Researcher: The target is the bacterial flagellar protein FliS: MQNYTTLNNRRPNMNPYLVKDILEATQQQLVIKLYDLAIVSCKKHELRKTNNAIQALIDALNFEEENASQIATGLFKLYKYCQDQMRNSNYPIVVRILSELRESWVSVFNNN

The starting binder is an antibody Fv, numbered sequentially along each chain: VH: QVQLQQPGAELVKPGASVKLSCKASGYTFTSYSIHWVKQRPGRGLEWIGRIYAGSGSAAYNEKFKSKATLQVDKPSSTAYMQLSSLTSEDSAVYYCARHPTRSNMGLAYWGQGTTLTVSS VL: QAVVTQESALTTSPGETVTLTCRSSTGAVTDGNFPNWVQEKPDHLFTGLIGGTSKRLPGVPARFSGSLIGDKAALTITGGQTEDEAIYFCALVYNGVHVFGGGTKLTVL

In silico complex, binder last:
Amino acid sequence: MQNYTTLNNRRPNMNPYLVKDILEATQQQLVIKLYDLAIVSCKKHELRKTNNAIQALIDALNFEEENASQIATGLFKLYKYCQDQMRNSNYPIVVRILSELRESWVSVFNNN
Amino acid sequence: QVQLQQPGAELVKPGASVKLSCKASGYTFTSYSIHWVKQRPGRGLEWIGRIYAGSGSAAYNEKFKSKATLQVDKPSSTAYMQLSSLTSEDSAVYYCARHPTRSNMGLAYWGQGTTLTVSS
Amino acid sequence: QAVVTQESALTTSPGETVTLTCRSSTGAVTDGNFPNWVQEKPDHLFTGLIGGTSKRLPGVPARFSGSLIGDKAALTITGGQTEDEAIYFCALVYNGVHVFGGGTKLTVL
């Protein structure tokens, strides 16, 4: 089973000027809510709710913008890894990854 | 409903250039890339490159970097691939293709292909 | 340079389940390679079946499913039909570059 350290892009460098390129335009306000939903449901060990919230984060990614495609790929890999870890009942690593990513988004939104 | 329309055939002479077209319909053209793929008998499929219709930014397989130039015309929802300095090795069927969604980089929707024949 | 390998040919019968595989020379196939499967029928008719590992495209019959099995991507046809006789290509994405397998000729007898 892969661990977090083998993903090579553990915490993508997010840039306020690339937010529109990373996310579908209408999803920016929902991102923090989706992280919070996923984190809370993961702490309750709710596989379906957690992985559905993570899937919504995946579906919000936009791979067409070349400036952000590497960041979007890194996020995609981390999100898929979290879904797999949920299926293996490895809840603490999922909470840690999603919390770190949430903080990165909050930092990006506040620095604008 | 997503459709990619290509001419069936093109006949050109060695040394010339040709511009192959791919007319898109059934979706917002500027939201997706158009990919180009080459097929020769017995040689399988080769990815040539892609162009993002929103920005006109293109990326190429290194093998085709000096052969192919990708362009889009937003008003007509049409992608173009120009092939230069044609030789018999360029005789092939050329397809355009698109991703299923913007969050999925697989090639889902395919044109019917244009058969390019390079002949004296 | 990444090489994508598929079975060259497989034979099945109507009603049988068959699984086609797609292997990467660089290691295990993951969702990050966006495994996708396309069907080629006579006269260069290409139809996308599966994109992004397992997402069935609109209009594709439910008997087609995609997955990751071990280190490979897989296309499973559950209850194959005579019209499923075709060549099946997989493609994997590496840093934005698409690489096709050699195709699997599926014969339905």

Where does it sit?

Modeller: It covers the target loop from Leu61 to Glu65 and the neighbouring helices. VH faces an acidic stretch that includes target Glu64, Glu65 and Glu66, while VL lies against target Phe63, Phe76 and Lys80. Every structure and binding effect here is predicted by a model, and none is an experimental finding.

Researcher: What happens with VH Arg50Asn + VL Asp31Ser?

Modeller: The modelled interface deteriorates. VH Arg50 only grazes target Glu64 and Glu66, while VL Asp31 rests against target Phe76 and forms a salt bridge with Lys80. The variant has no reliable pose. Both edits remove a charge that complements the nearby target surface, so either could be responsible.

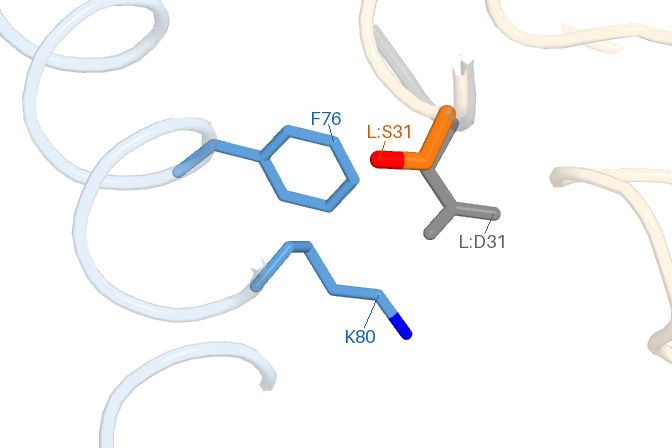
VL Asp31Ser, overlaid on the earlier pose near target Phe76 and Lys80, with the old side chain gray, the new one orange and target residues blue. Each close-up shows one of several predicted models, with close polar atoms joined by dashes; only those that persist from model to model count as bonds in the text.

Researcher: And VL Phe34Met?

Modeller: It underperforms the starting design in silico. VL Phe34, in CDR-L1, nestles against target Phe63 and Phe76, and with methionine the placement becomes uncertain. A flexible chain probably cannot replace a flat ring in this aromatic cluster.

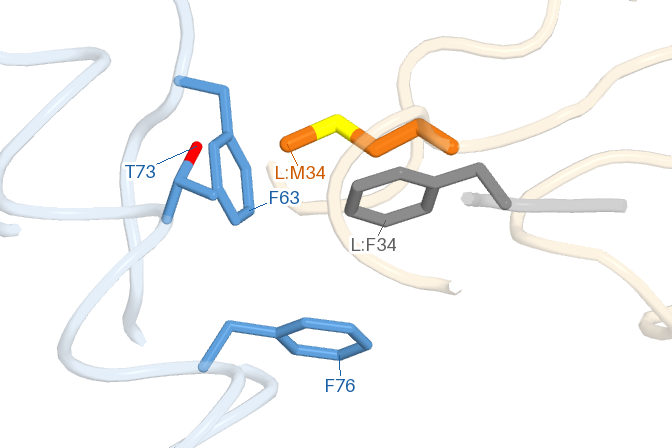
VL Phe34Met with target Phe63, Thr73 and Phe76.

Researcher: What about VH Ser31Tyr + VL Asp31Trp?

Modeller: The modelled interface is about as good as before, so the starting design stays. VH Tyr31 merely brushes target Glu64, as serine does. VL Trp31 still lies against target Phe76 and Lys80 but gives up the salt bridge, while another appears between VL Lys55 and target Asp59. These changes may offset each other.

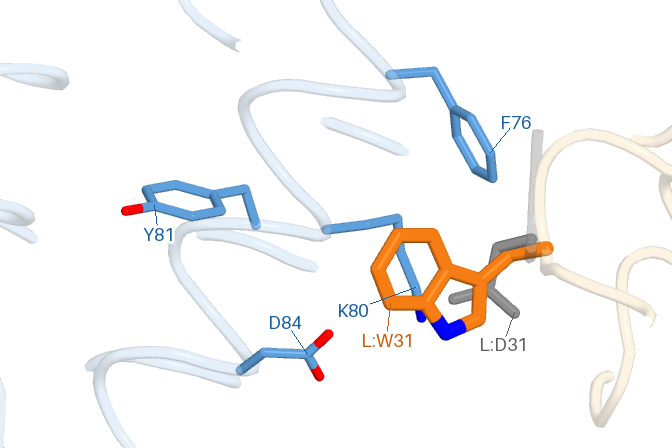
VL Asp31Trp with target Phe76, Lys80, Tyr81 and Asp84.

Researcher: How does VH Tyr32Ala + VH Ser57Lys fare?

Modeller: It is expected to be a weaker binder. VH Tyr32 has only glancing contact with target Glu64, and VH Ser57 hydrogen-bonds to target Glu66. Lysine might seem well suited to a glutamate, but no dependable pose emerges to show such a pairing. Losing the ring, losing the hydrogen bond or adding length could each matter.

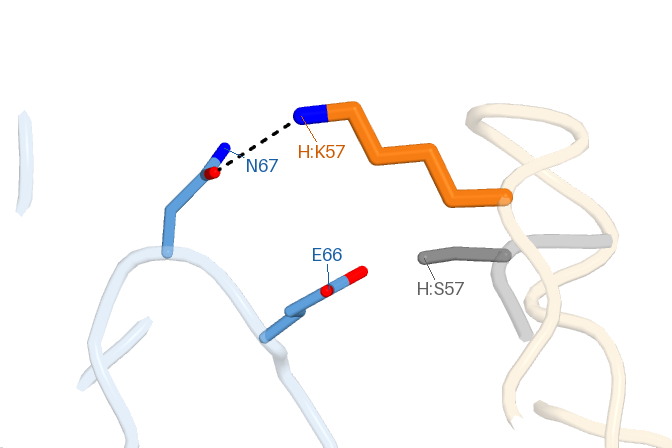
VH Ser57Lys with target Glu66 and Asn67.

Researcher: What does VH Ser31Lys + VH Ser33Asn do?

Modeller: The modelled interface improves, making this the best design so far. VH Asn33 keeps serine's hydrogen bonds to target Glu64 and also reaches that residue's backbone, and VH Tyr32 now settles against the same glutamate. An amide can both donate and accept hydrogen bonds, which may suit this exposed loop. VH Lys31 hardly meets Glu64, though its charge could help near an acidic surface, so the credit cannot be divided.

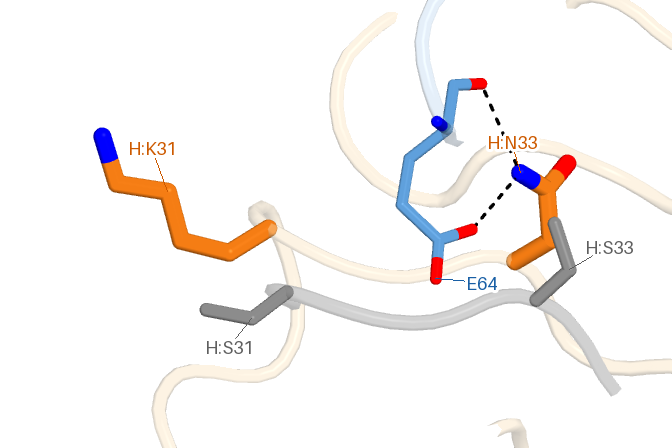
VH Ser33Asn and VH Ser31Lys with target Glu64.

Researcher: Building on that, what about VH Tyr32Leu + VH Arg50Phe + VH Asn104Ala?

Modeller: This underperforms badly in silico. In the best design so far, VH Tyr32 leans on target Glu64, VH Arg50 has a salt bridge with target Glu66, and VH Asn104 skims target Phe63. The variant cannot be placed with confidence. Swapping a charge partner for a hydrophobic ring is a plausible cost, but the other edits may contribute.

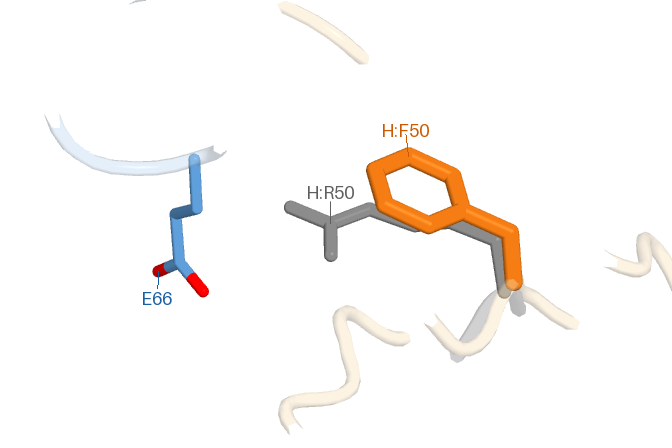
VH Arg50Phe, overlaid on the earlier pose near target Glu66.

Researcher: And VH Lys31Leu + VH Tyr52Asn?

Modeller: A much weaker binder is expected. VH Lys31 is marginal to the interface, whereas VH Tyr52 lies across target Glu64 and Glu65 and hydrogen-bonds to the latter. No trustworthy pose remains. Asparagine probably cannot cover as much surface as the ring, although the loss of lysine's charge may also count.

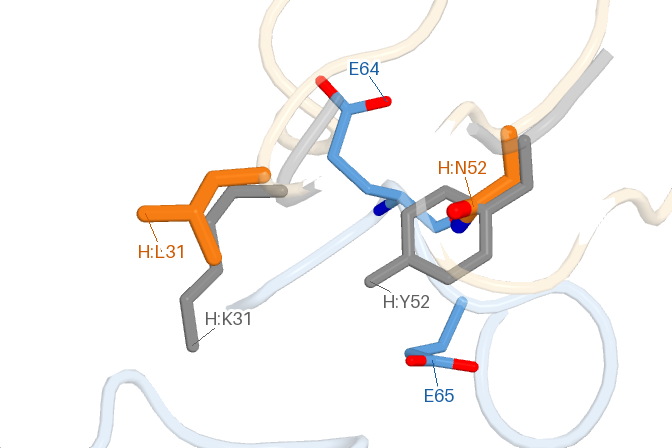
VH Tyr52Asn and VH Lys31Leu, overlaid on the earlier pose near target Glu64 and Glu65.

Researcher: What comes of VH Ser57Gln + VH His99Ala + VH Arg102Pro?

Modeller: It outperforms the best design so far in silico and takes its place. VH Gln57 rests against target Glu66 instead of hydrogen-bonding to it. VH Ala99 loses histidine's hydrogen bond to target Glu64 and scarcely reaches it. VH Pro102 gives up arginine's salt bridge with target Glu24 and its packing against Glu64, but keeps the contact with Asn62 and the backbone hydrogen bond with Phe63.

Meanwhile, VH Ser103 gains a backbone-to-backbone hydrogen bond with target Leu61. Proline may stiffen CDR-H3 in a shape that fits the target loop, though that edit is not isolated.

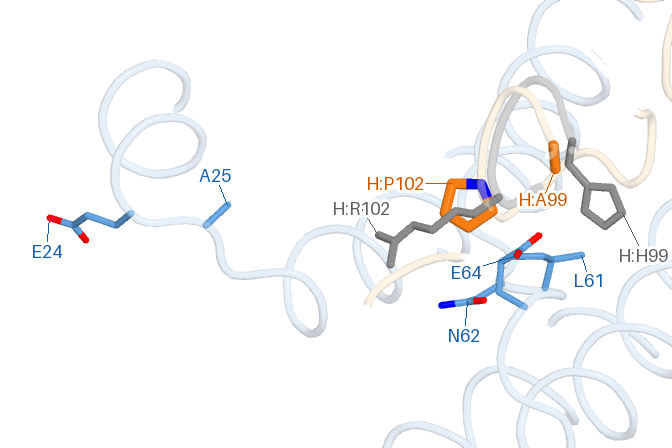
VH Arg102Pro and VH His99Ala with target Glu24, Ala25, Leu61, Asn62 and Glu64.

Researcher: From there, what about VH Asn33Phe + VH Ala99Phe + VL Asp31Leu?

Modeller: The modelled interface deteriorates sharply, leaving no credible pose. Phenylalanine cannot make the side-chain hydrogen bonds that VH Asn33 offers target Glu64, and another ring at VH position 99 may crowd that glutamate. VL Leu31 cannot form a salt bridge with target Lys80, but the earlier design with tryptophan there tolerates that loss, so suspicion falls more on the VH edits.

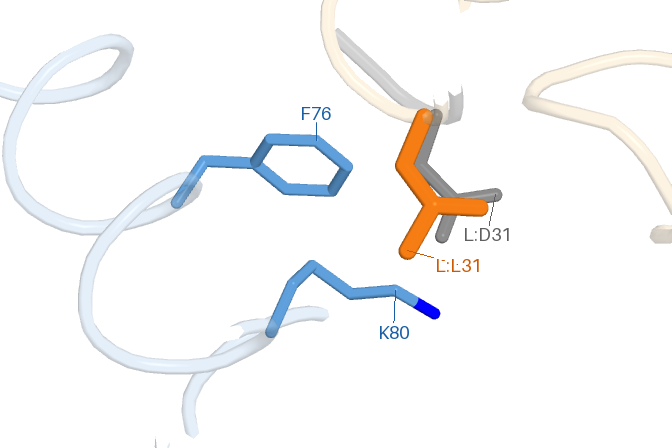
VL Asp31Leu, overlaid on the earlier pose near target Phe76 and Lys80.

Researcher: What does VH Tyr52Ser do by itself?

Modeller: It is expected to bind more weakly. The tyrosine covers target Glu64 and Glu65, while serine only just reaches Glu64. The hydrogen bonds from VH Asn33 to the target Glu64 backbone and from VH Ser103 to target Leu61 also disappear. The ring seems to brace the wider interface, which fits the earlier result involving asparagine here.

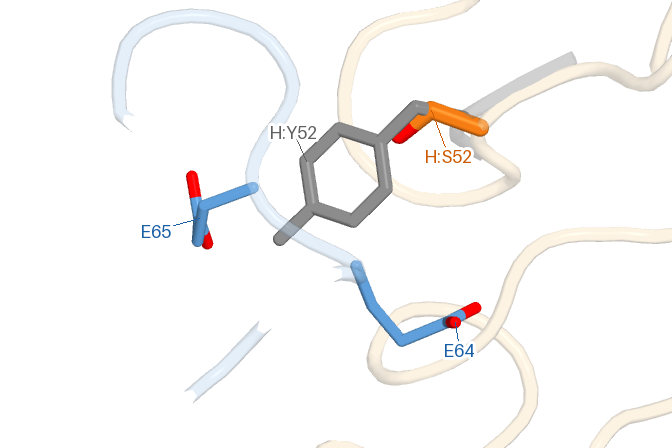
VH Tyr52Ser with target Glu64 and Glu65.

Researcher: And VH Gln57Ser + VL Asn33Asp?

Modeller: The pair underperforms in silico. VH Ser57 recovers its hydrogen bond to target Glu66 in place of glutamine's packing, and VL position 33 has no lasting target contact in either form. The contacts do not explain the decline. Glutamine may fit better, or the added negative charge may be unwelcome.

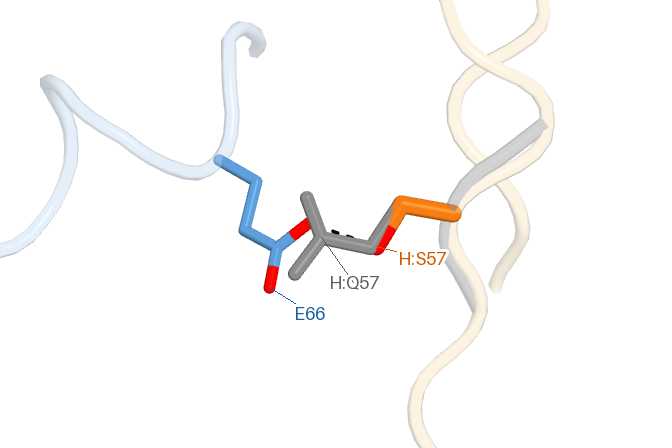
VH Gln57Ser near target Glu66, with the old binder overlaid on the new pose.

Researcher: How about VL Gly32Met?

Modeller: A stronger binder is expected, and it becomes the best design so far. Glycine makes only faint contact with target Phe76, whereas methionine lies against both Phe76 and Lys77. Its flexible, nonpolar side chain probably fills open space beside the ring and the hydrocarbon part of the lysine.

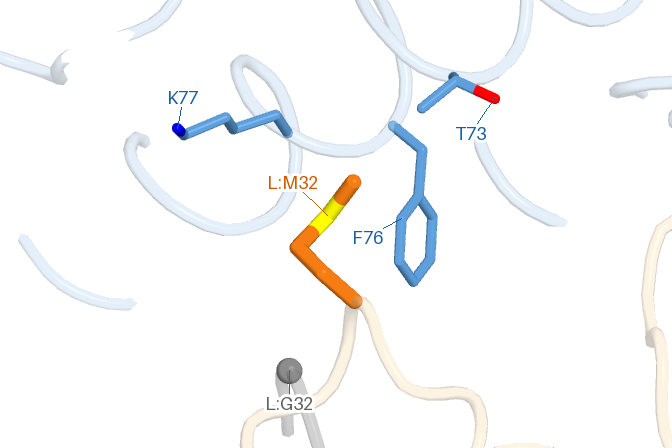
VL Gly32Met with target Thr73, Phe76 and Lys77.

Researcher: With that in place, what about VH Met105Gly?

Modeller: The modelled interface deteriorates greatly. VH Met105 presses against target Phe63, and without it the pose is unresolved. Glycine probably leaves a hydrophobic gap and may also loosen CDR-H3.

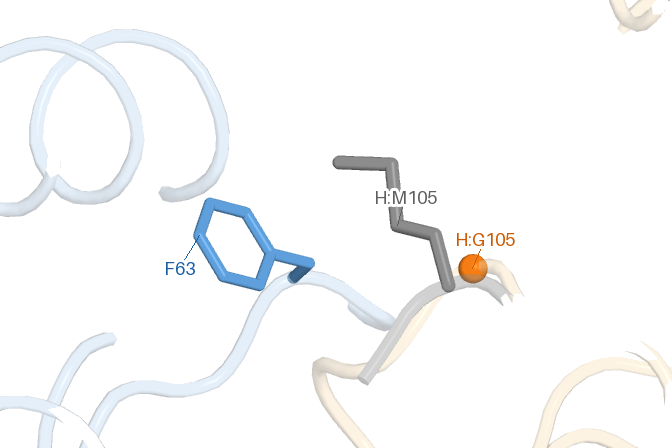
VH Met105Gly, overlaid on the earlier pose near target Phe63.

Researcher: And VH Ala99Glu?

Modeller: It underperforms by a wide margin in silico. VH Ala99 sits just within reach of target Glu64, and the variant finds no convincing placement. A longer, acidic side chain would probably crowd and repel that glutamate. Histidine is accommodated here in earlier designs, so size alone is unlikely to be the whole explanation.

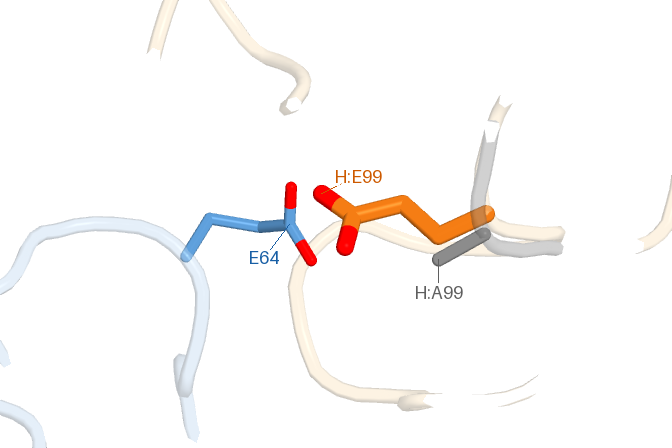
VH Ala99Glu, overlaid on the earlier pose near target Glu64.

Researcher: Which design is best overall?

Modeller: The one carrying VH Ser31Lys + VH Ser33Asn + VH Ser57Gln + VH His99Ala + VH Arg102Pro + VL Gly32Met. It far outperforms the start in silico, and its predicted interface is confident.

Its sequence is: VH: QVQLQQPGAELVKPGASVKLSCKASGYTFTKYNIHWVKQRPGRGLEWIGRIYAGSGQAAYNEKFKSKATLQVDKPSSTAYMQLSSLTSEDSAVYYCARAPTPSNMGLAYWGQGTTLTVSS VL: QAVVTQESALTTSPGETVTLTCRSSTGAVTDMNFPNWVQEKPDHLFTGLIGGTSKRLPGVPARFSGSLIGDKAALTITGGQTEDEAIYFCALVYNGVHVFGGGTKLTVL

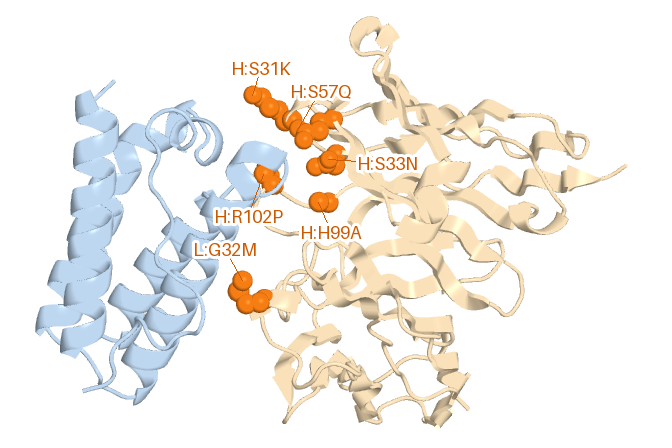
The whole final complex, with the target pale blue, the binder pale orange and side chains that differ from the start as orange spheres.

Researcher: So what does this target want from a binder?

Modeller: Around target Glu64 to Glu66, the predictions favor hydrogen bonding framed by aromatic rings. That means asparagine at VH 33 and tyrosine at VH 32 and 52, with VH Arg50 and Gln57 beside Glu66. They also favor a CDR-H3 that pairs with the backbone of target Leu61 and Phe63, as VH Pro102 and Ser103 do. Target Phe63 and Phe76 call for nonpolar cover from VH Met105, VL Phe34 and VL Met32. At the edges, VL Asp31 and Lys55 complement target Lys80 and Asp59, although the Lys80 salt bridge appears replaceable.

The clearest evidence comes from single edits, which argue against shrinking VH Tyr52 or Met105, trading the ring of VL Phe34 for methionine, or placing an acid at VH 99. Combined edits suggest, less firmly, avoiding hydrophobic replacements for the polar partners of the target's glutamates.